# A minibinder interface on a Planctomycetota STAS domain-containing protein

The binder covers a largely helical surface of its target, a STAS domain-containing protein from Planctomycetota. Two helical stretches and their adjoining loops present a mixture of nonpolar, polar and charged side chains to the 66-residue minibinder.

Target sequence: MSDWISGMSQNKQLFEFEVSADTLLLTVNGPFMEFRDSDVRNAYNEAYRLLSQPGARHLLVDFSRLEYFGSTFVGILIRLARKVRQCGGETVLCSLAANMQEMLRTLMLLENTKTDFVMKPFADLPQALAYLQSLPPVS

Starting binder sequence: SSAALRPRLNALVTKAVRRMKRKGASEELIQRIKDIPTSGGDLELGIAIAKAALILFPDPNDDDDN

The two are predicted to dock like this:
Amino acid sequence: MSDWISGMSQNKQLFEFEVSADTLLLTVNGPFMEFRDSDVRNAYNEAYRLLSQPGARHLLVDFSRLEYFGSTFVGILIRLARKVRQCGGETVLCSLAANMQEMLRTLMLLENTKTDFVMKPFADLPQALAYLQSLPPVS
Amino acid sequence: SSAALRPRLNALVTKAVRRMKRKGASEELIQRIKDIPTSGGDLELGIAIAKAALILFPDPNDDDDN
Repeated sequence: MSDWISGMSQNKQLFEFEVSADTLLLTVNGPFMEFRDSDVRNAYNEAYRLLSQPGARHLLVDFSRLEYFGSTFVGILIRLARKVRQCGGETVLCSLAANMQEMLRTLMLLENTKTDFVMKPFADLPQALAYLQSLPPVS
Repeated sequence: SSAALRPRLNALVTKAVRRMKRKGASEELIQRIKDIPTSGGDLELGIAIAKAALILFPDPNDDDDN
């Protein structure tokens, strides 16, 4: 198996996935988000597969290591948030840089409950986890 | 800071607003996107927001060759 064909192992370093309790934690690594479209698509596919497992219903995205992300990554956030909502879970975000939070707010992704999903921002990972732990069990 | 970015932003916003109206986006969202070029903010962030708005309202009949 060729290592450059295994560009998907790059996705593990750019995007870290951890399932704990009923939550998929996605950590986005790197100060820059000049992600190739293929890297973003591969991250989406892996997150989608993990969220399809019986125990992982919530999505928590940790941006503490990322200052900026572009429209392609916004696209996968939207699609994952829809998947999570369809399964009765919640999507939460933590540690967003101020400009990125303003982008998502301008697009009405953080405050508009009239879409088929909502993404809730929290200042840091402990607060996002506390919120998810306060939720009733997903039925 | 870049004269090339403002024309690009204006073109993207025009395209996004037209598509958002066709796809039935709320008036509030449309107005937020329309205001991007005059907000005095970061032009590259504005471009990213306009591109994200196009992703929110996909139209397979609306080619990206503009």

All structures and binding outcomes here are computed, not measured. Each variant is built on the best design so far and ranked against it, and mutations are carried forward only where stated.

## Contacts from binder helices 2 and 3

The first variant combines L45M and I55Y in helix 3, where Leu45 rests against target Asn99 and Met103, and Ile55 against target Ser71. Carrying both, the binder is predicted to attach about as firmly as before. Met45 meets target Tyr68 and Met103, and Tyr55 spans target Ser71, Thr72 and Gly75. Binder Lys51 also reaches target Ser71, and the binder's Leu56 backbone hydrogen-bonds to target Arg82, yet these additions bring no clear benefit.

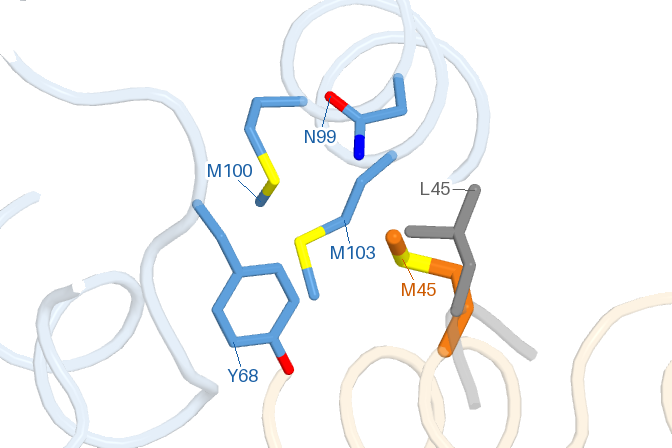
L45M near target Tyr68, Asn99, Met100 and Met103, with the old side chain gray, the new one orange and target residues blue. Here and below, any dashes link polar atoms that lie close in one sampled model; the discussion ignores those that don't recur across predictions.

R32E reverses a charge in helix 2. Binder Arg32 hydrogen-bonds to the backbone of target Arg105, lies against target Thr106 and Met108, and forms a salt bridge with target Glu111. When R32E is introduced, predicted binding is greatly weakened. No reliable bound arrangement emerges, plausibly because glutamate cannot donate that hydrogen bond or pair with an acid.

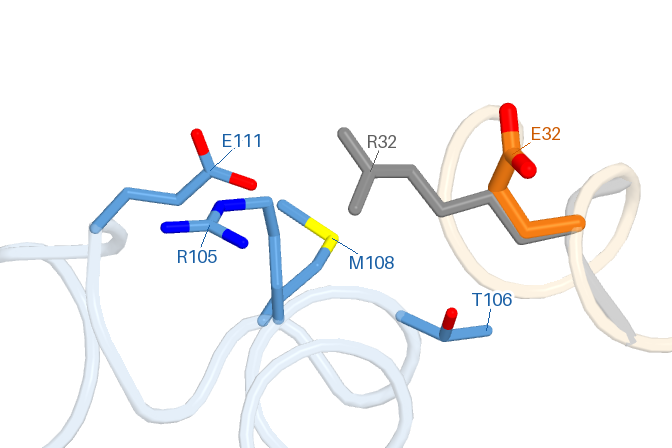
R32E overlaid on the earlier design's pose, with target Arg105, Thr106, Met108 and Glu111.

I33W and I55K replace Ile33 of helix 2, which grazes target Leu107, and Ile55, which contacts target Ser71. In predicted binding, the pair falls far short of the best design so far. The binder cannot be placed with confidence; tryptophan's bulk, lysine's charge or both could be responsible.

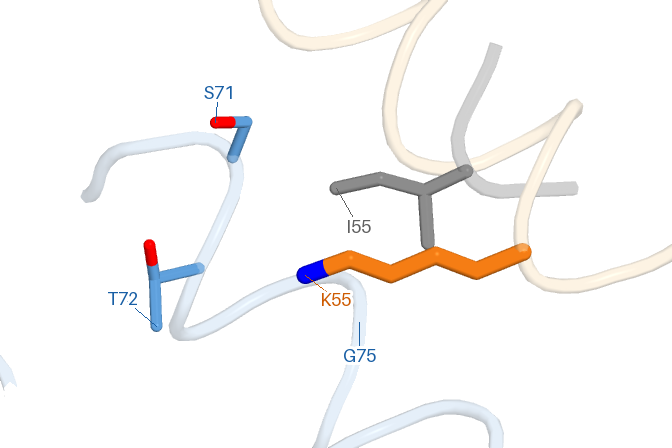
I55K with target Ser71, Thr72 and Gly75.

## The periphery of the interface

I36V shortens a helix 2 residue that has no consistent contact with the target. Set against the best design so far, the variant shows superior predicted binding, and I36V is carried forward. Val36 has no consistent target contact either, so the contacts do not explain the gain.

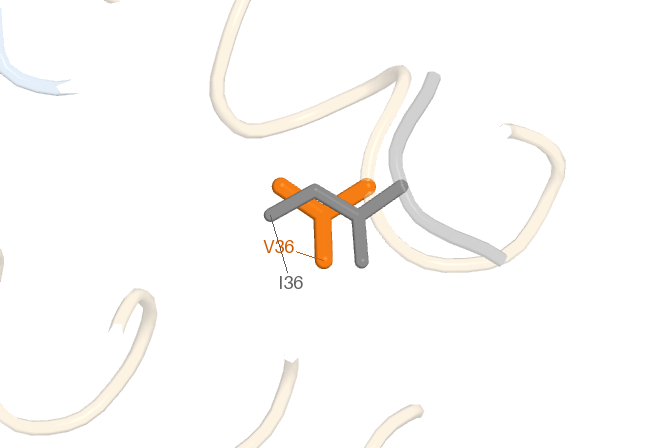
I36V, with no target residue near enough to draw.

E44K reverses the charge of Glu44 in helix 3, which only brushes target Tyr68. This form is predicted to grip the target about as tightly. Lys44 finds no lasting partner on the target, suggesting that charge matters little here.

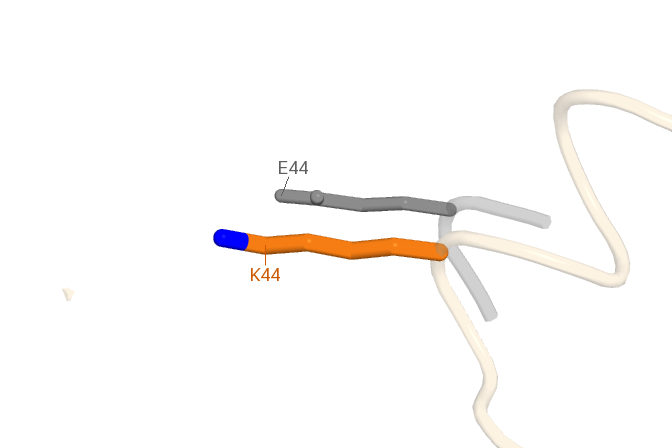
E44K, with no target residue near enough to draw.

E28M replaces Glu28 of helix 2, which leans on target Met108. In this binder, the mutation reduces predicted binding. Met28 only skims target Met108, so looser packing may be the cause, despite the more hydrophobic side chain.

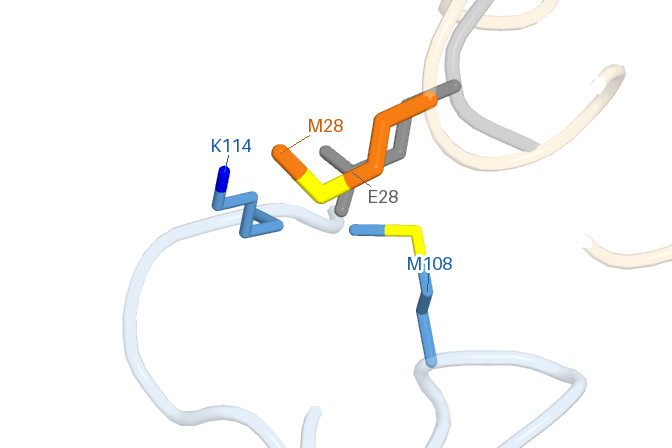
E28M with target Met108 and Lys114.

## Along binder helix 3

L56F places an aromatic ring where binder Leu56 meets target Ile78. Carrying L56F, the binder is expected to attach far less firmly. Its placement becomes uncertain, perhaps because the rigid ring does not fit the space that leucine occupies.

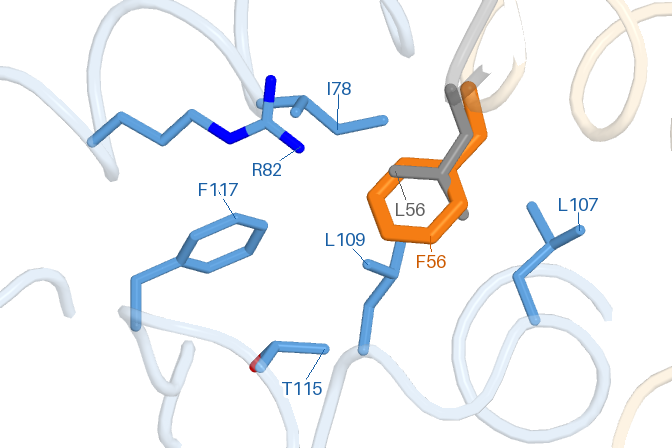
L56F with target Ile78, Arg82, Leu107 and Leu109.

I49F enlarges binder Ile49, which sits among target Met103, Thr106 and Leu107. When it is introduced, modelled binding is sharply weakened. No dependable complex results, and the ring probably crowds a closely fitted site.

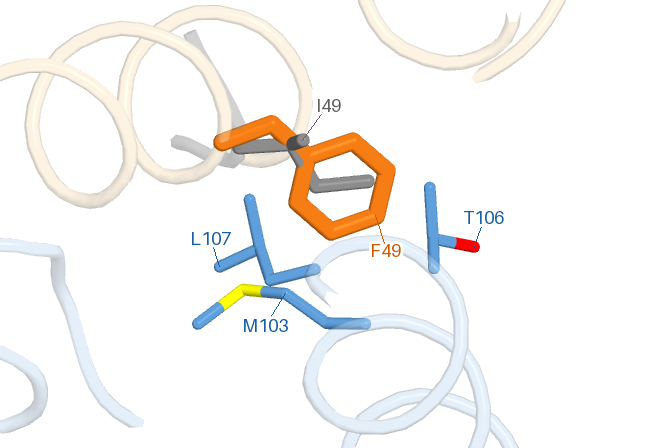
I49F with target Met103, Thr106 and Leu107.

E44D shortens binder Glu44, at the fringe of target Tyr68, while keeping its charge. The variant roughly matches the best design so far in predicted binding. Asp44 makes the same glancing contact, consistent with a minor role for this side chain.

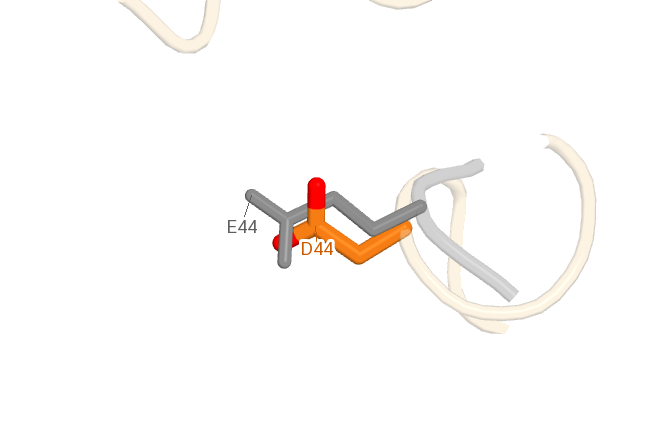
E44D, with no target residue near enough to draw.

A52I adds a branched side chain where binder Ala52 faces target Val74 and Leu107. Set against the best design so far, its computed binding is far inferior. No well-defined pose is found, which suggests that the helix approaches the target too closely here to admit isoleucine.

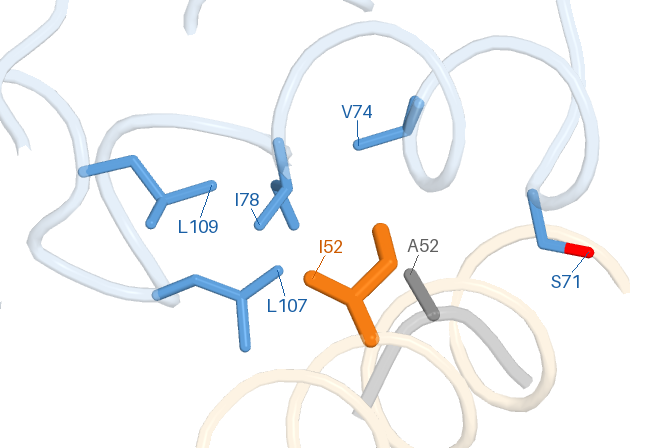
A52I with target Ser71, Val74, Ile78 and Leu107.

## The target loops on either flank

R32V puts a short nonpolar residue in place of binder Arg32, which engages the target's Arg105 backbone, Thr106, Met108 and Glu111. This form is predicted to grip much less tightly. Its position is unresolved, likely because valine lacks both the reach and the polar tip of arginine.

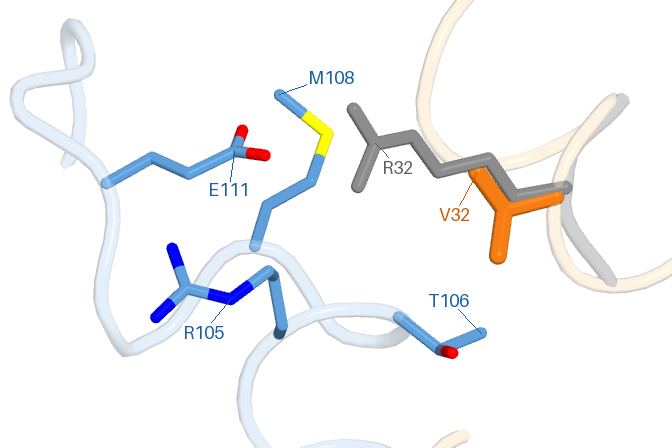
R32V overlaid on the earlier design's pose, with target Arg105, Thr106, Met108 and Glu111.

A48D adds a carboxylate to helix 3, where Ala48 lightly contacts target Tyr68, Ser71 and Met103. In this binder, A48D greatly boosts predicted binding and is carried forward. Asp48 hydrogen-bonds to target Tyr68 and the backbone of target Ser71, and nestles against target Tyr68 and Gly70. Binder Leu45 and Ala52 gain contact with target Tyr68 and Ser71, respectively, while binder Ile49 loses target Thr106. The gain probably comes from pairing a short acceptor with donors where the target loop enters a helix.

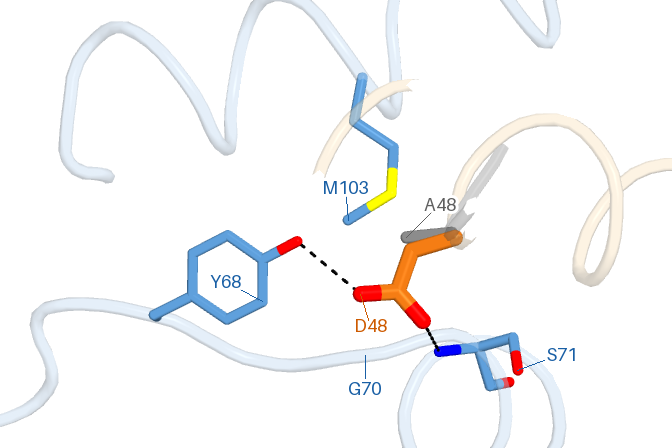
A48D with target Tyr68, Gly70, Ser71 and Met103.

R32Y substitutes an aromatic residue for binder Arg32, which retains its earlier contacts but also lies near the like charge of target Arg105. Carrying R32Y, the binder is predicted to attach far less firmly. No trustworthy pose remains, so a large side chain with a hydroxyl donor apparently cannot stand in for arginine.

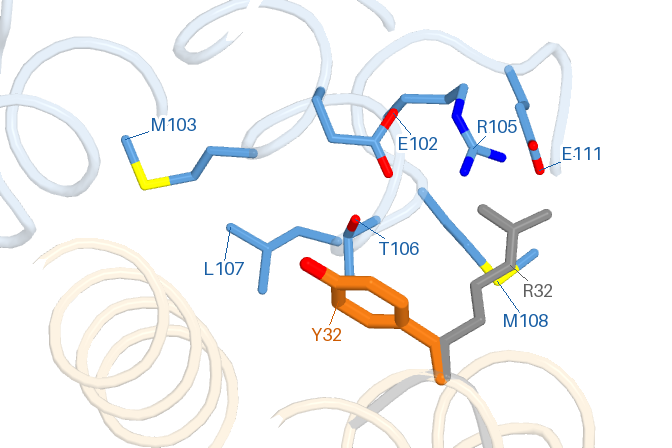
R32Y overlaid on the earlier design's pose, with target Arg105, Thr106, Met108 and Glu111 among the residues drawn.

## Helix 3 and the segments before it

I49N brings a polar amide to the spot where binder Ile49 touches target Met103 and Leu107. With this mutation, predicted binding is severely weakened. The complex cannot be modelled reliably. Asparagine probably fills the nonpolar site poorly, and together with I49F this suggests that both shape and hydrophobicity matter.

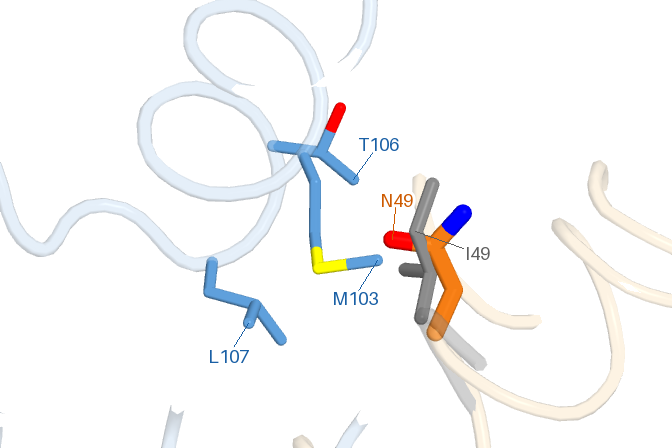
I49N with target Met103, Thr106 and Leu107.

E44K recurs, now alongside Asp48, with binder Glu44 still grazing target Tyr68. Its predicted binding is about level with the best design so far. Lys44 also grazes that tyrosine and binder Leu56 regains contact with target Ile78, but the charge again seems unimportant.

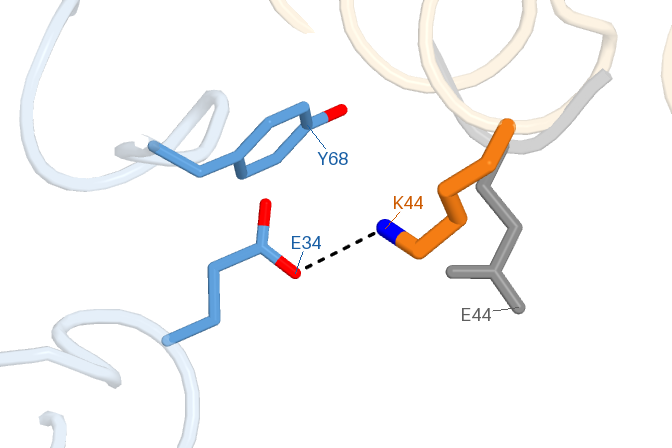
E44K with target Glu34 and Tyr68.

G41M and L56I alter binder Gly41, a loop residue without a regular target contact, and Leu56, which now rests on target Leu109. Set against the best design so far, the variant has superior predicted binding, and both mutations are carried forward. Met41 brushes target Glu102, while Ile56 fits against target Ile78, Leu107 and Leu109. Binder Ile49 recovers target Thr106, and binder Asp48 loses its hydrogen bond to the target Ser71 backbone. Broader nonpolar packing may help, but neither mutation is tested alone, so neither can be credited.

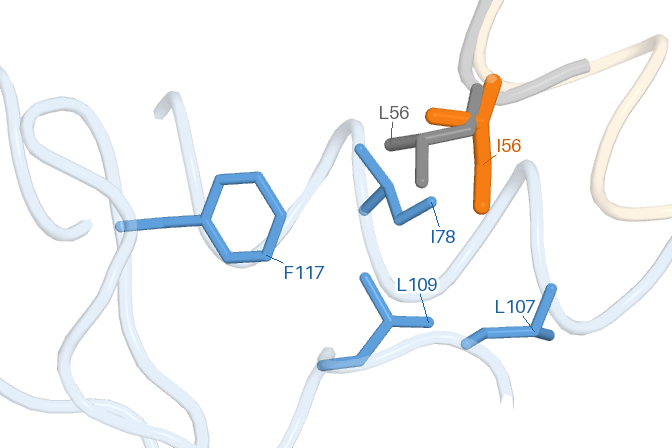
L56I with target Ile78, Leu107, Leu109 and Phe117.

R32D places a short acid where binder Arg32 links the target's Arg105 backbone, Thr106, Met108 and Glu111. This form is predicted to grip less tightly. Asp32 only skims target Thr106 and Met108, and binder Glu28 no longer lies near the like charge of target Glu111. Losing the hydrogen bond and salt bridge presumably outweighs that relief.

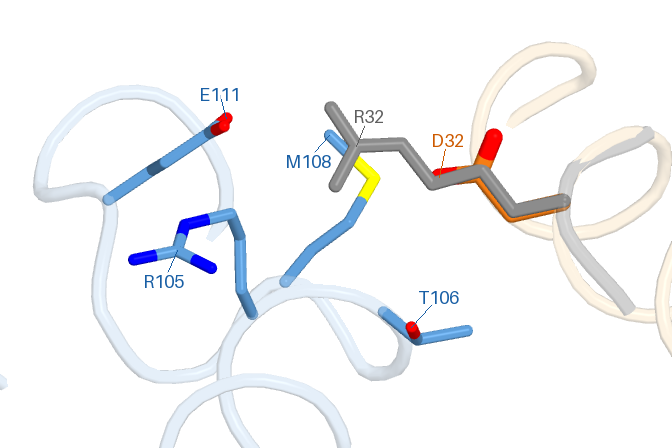
R32D with target Arg105, Thr106, Met108 and Glu111.

## The whole interface

The best design overall carries I36V, G41M, A48D and L56I. Its interface is modelled with confidence, and its predicted binding is far better than that of the starting design.

Final binder sequence: SSAALRPRLNALVTKAVRRMKRKGASEELIQRIKDVPTSGMDLELGIDIAKAALIIFPDPNDDDDN

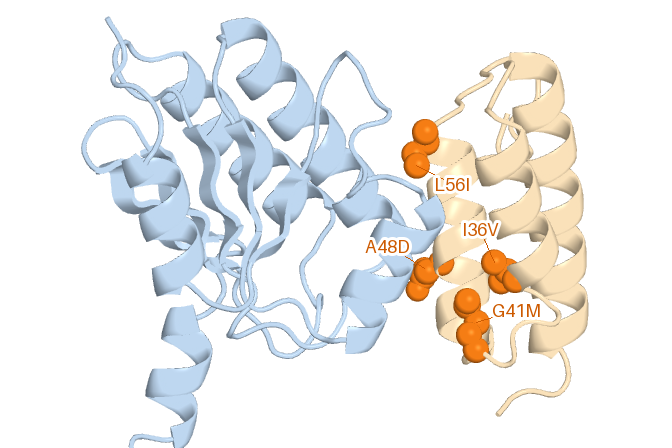
The final complex, with the target pale blue, the binder pale orange and side chains that differ from the start as orange spheres.

The predictions favor a closely fitted aliphatic face on binder helix 3. It comprises isoleucine at 49 against target Met103, Thr106 and Leu107, a small alanine at 52 against target Val74, and isoleucine or leucine at 56 near target Ile78 and Leu109.

They also favor polar anchors on both flanks: binder Arg32 for the target's Arg105 backbone and Glu111, and binder Asp48 for target Tyr68. Glutamate is preferred to methionine at binder position 28. Binder Val36 helps without a steady target contact, Met41 is supported only in combination with Ile56, and position 44 accepts either charge.

The changes to avoid in the binder, on these predictions, are replacement of Arg32, phenylalanine at 49 or 56, a polar amide at 49, added bulk at 52, and the pairing of I33W with I55K.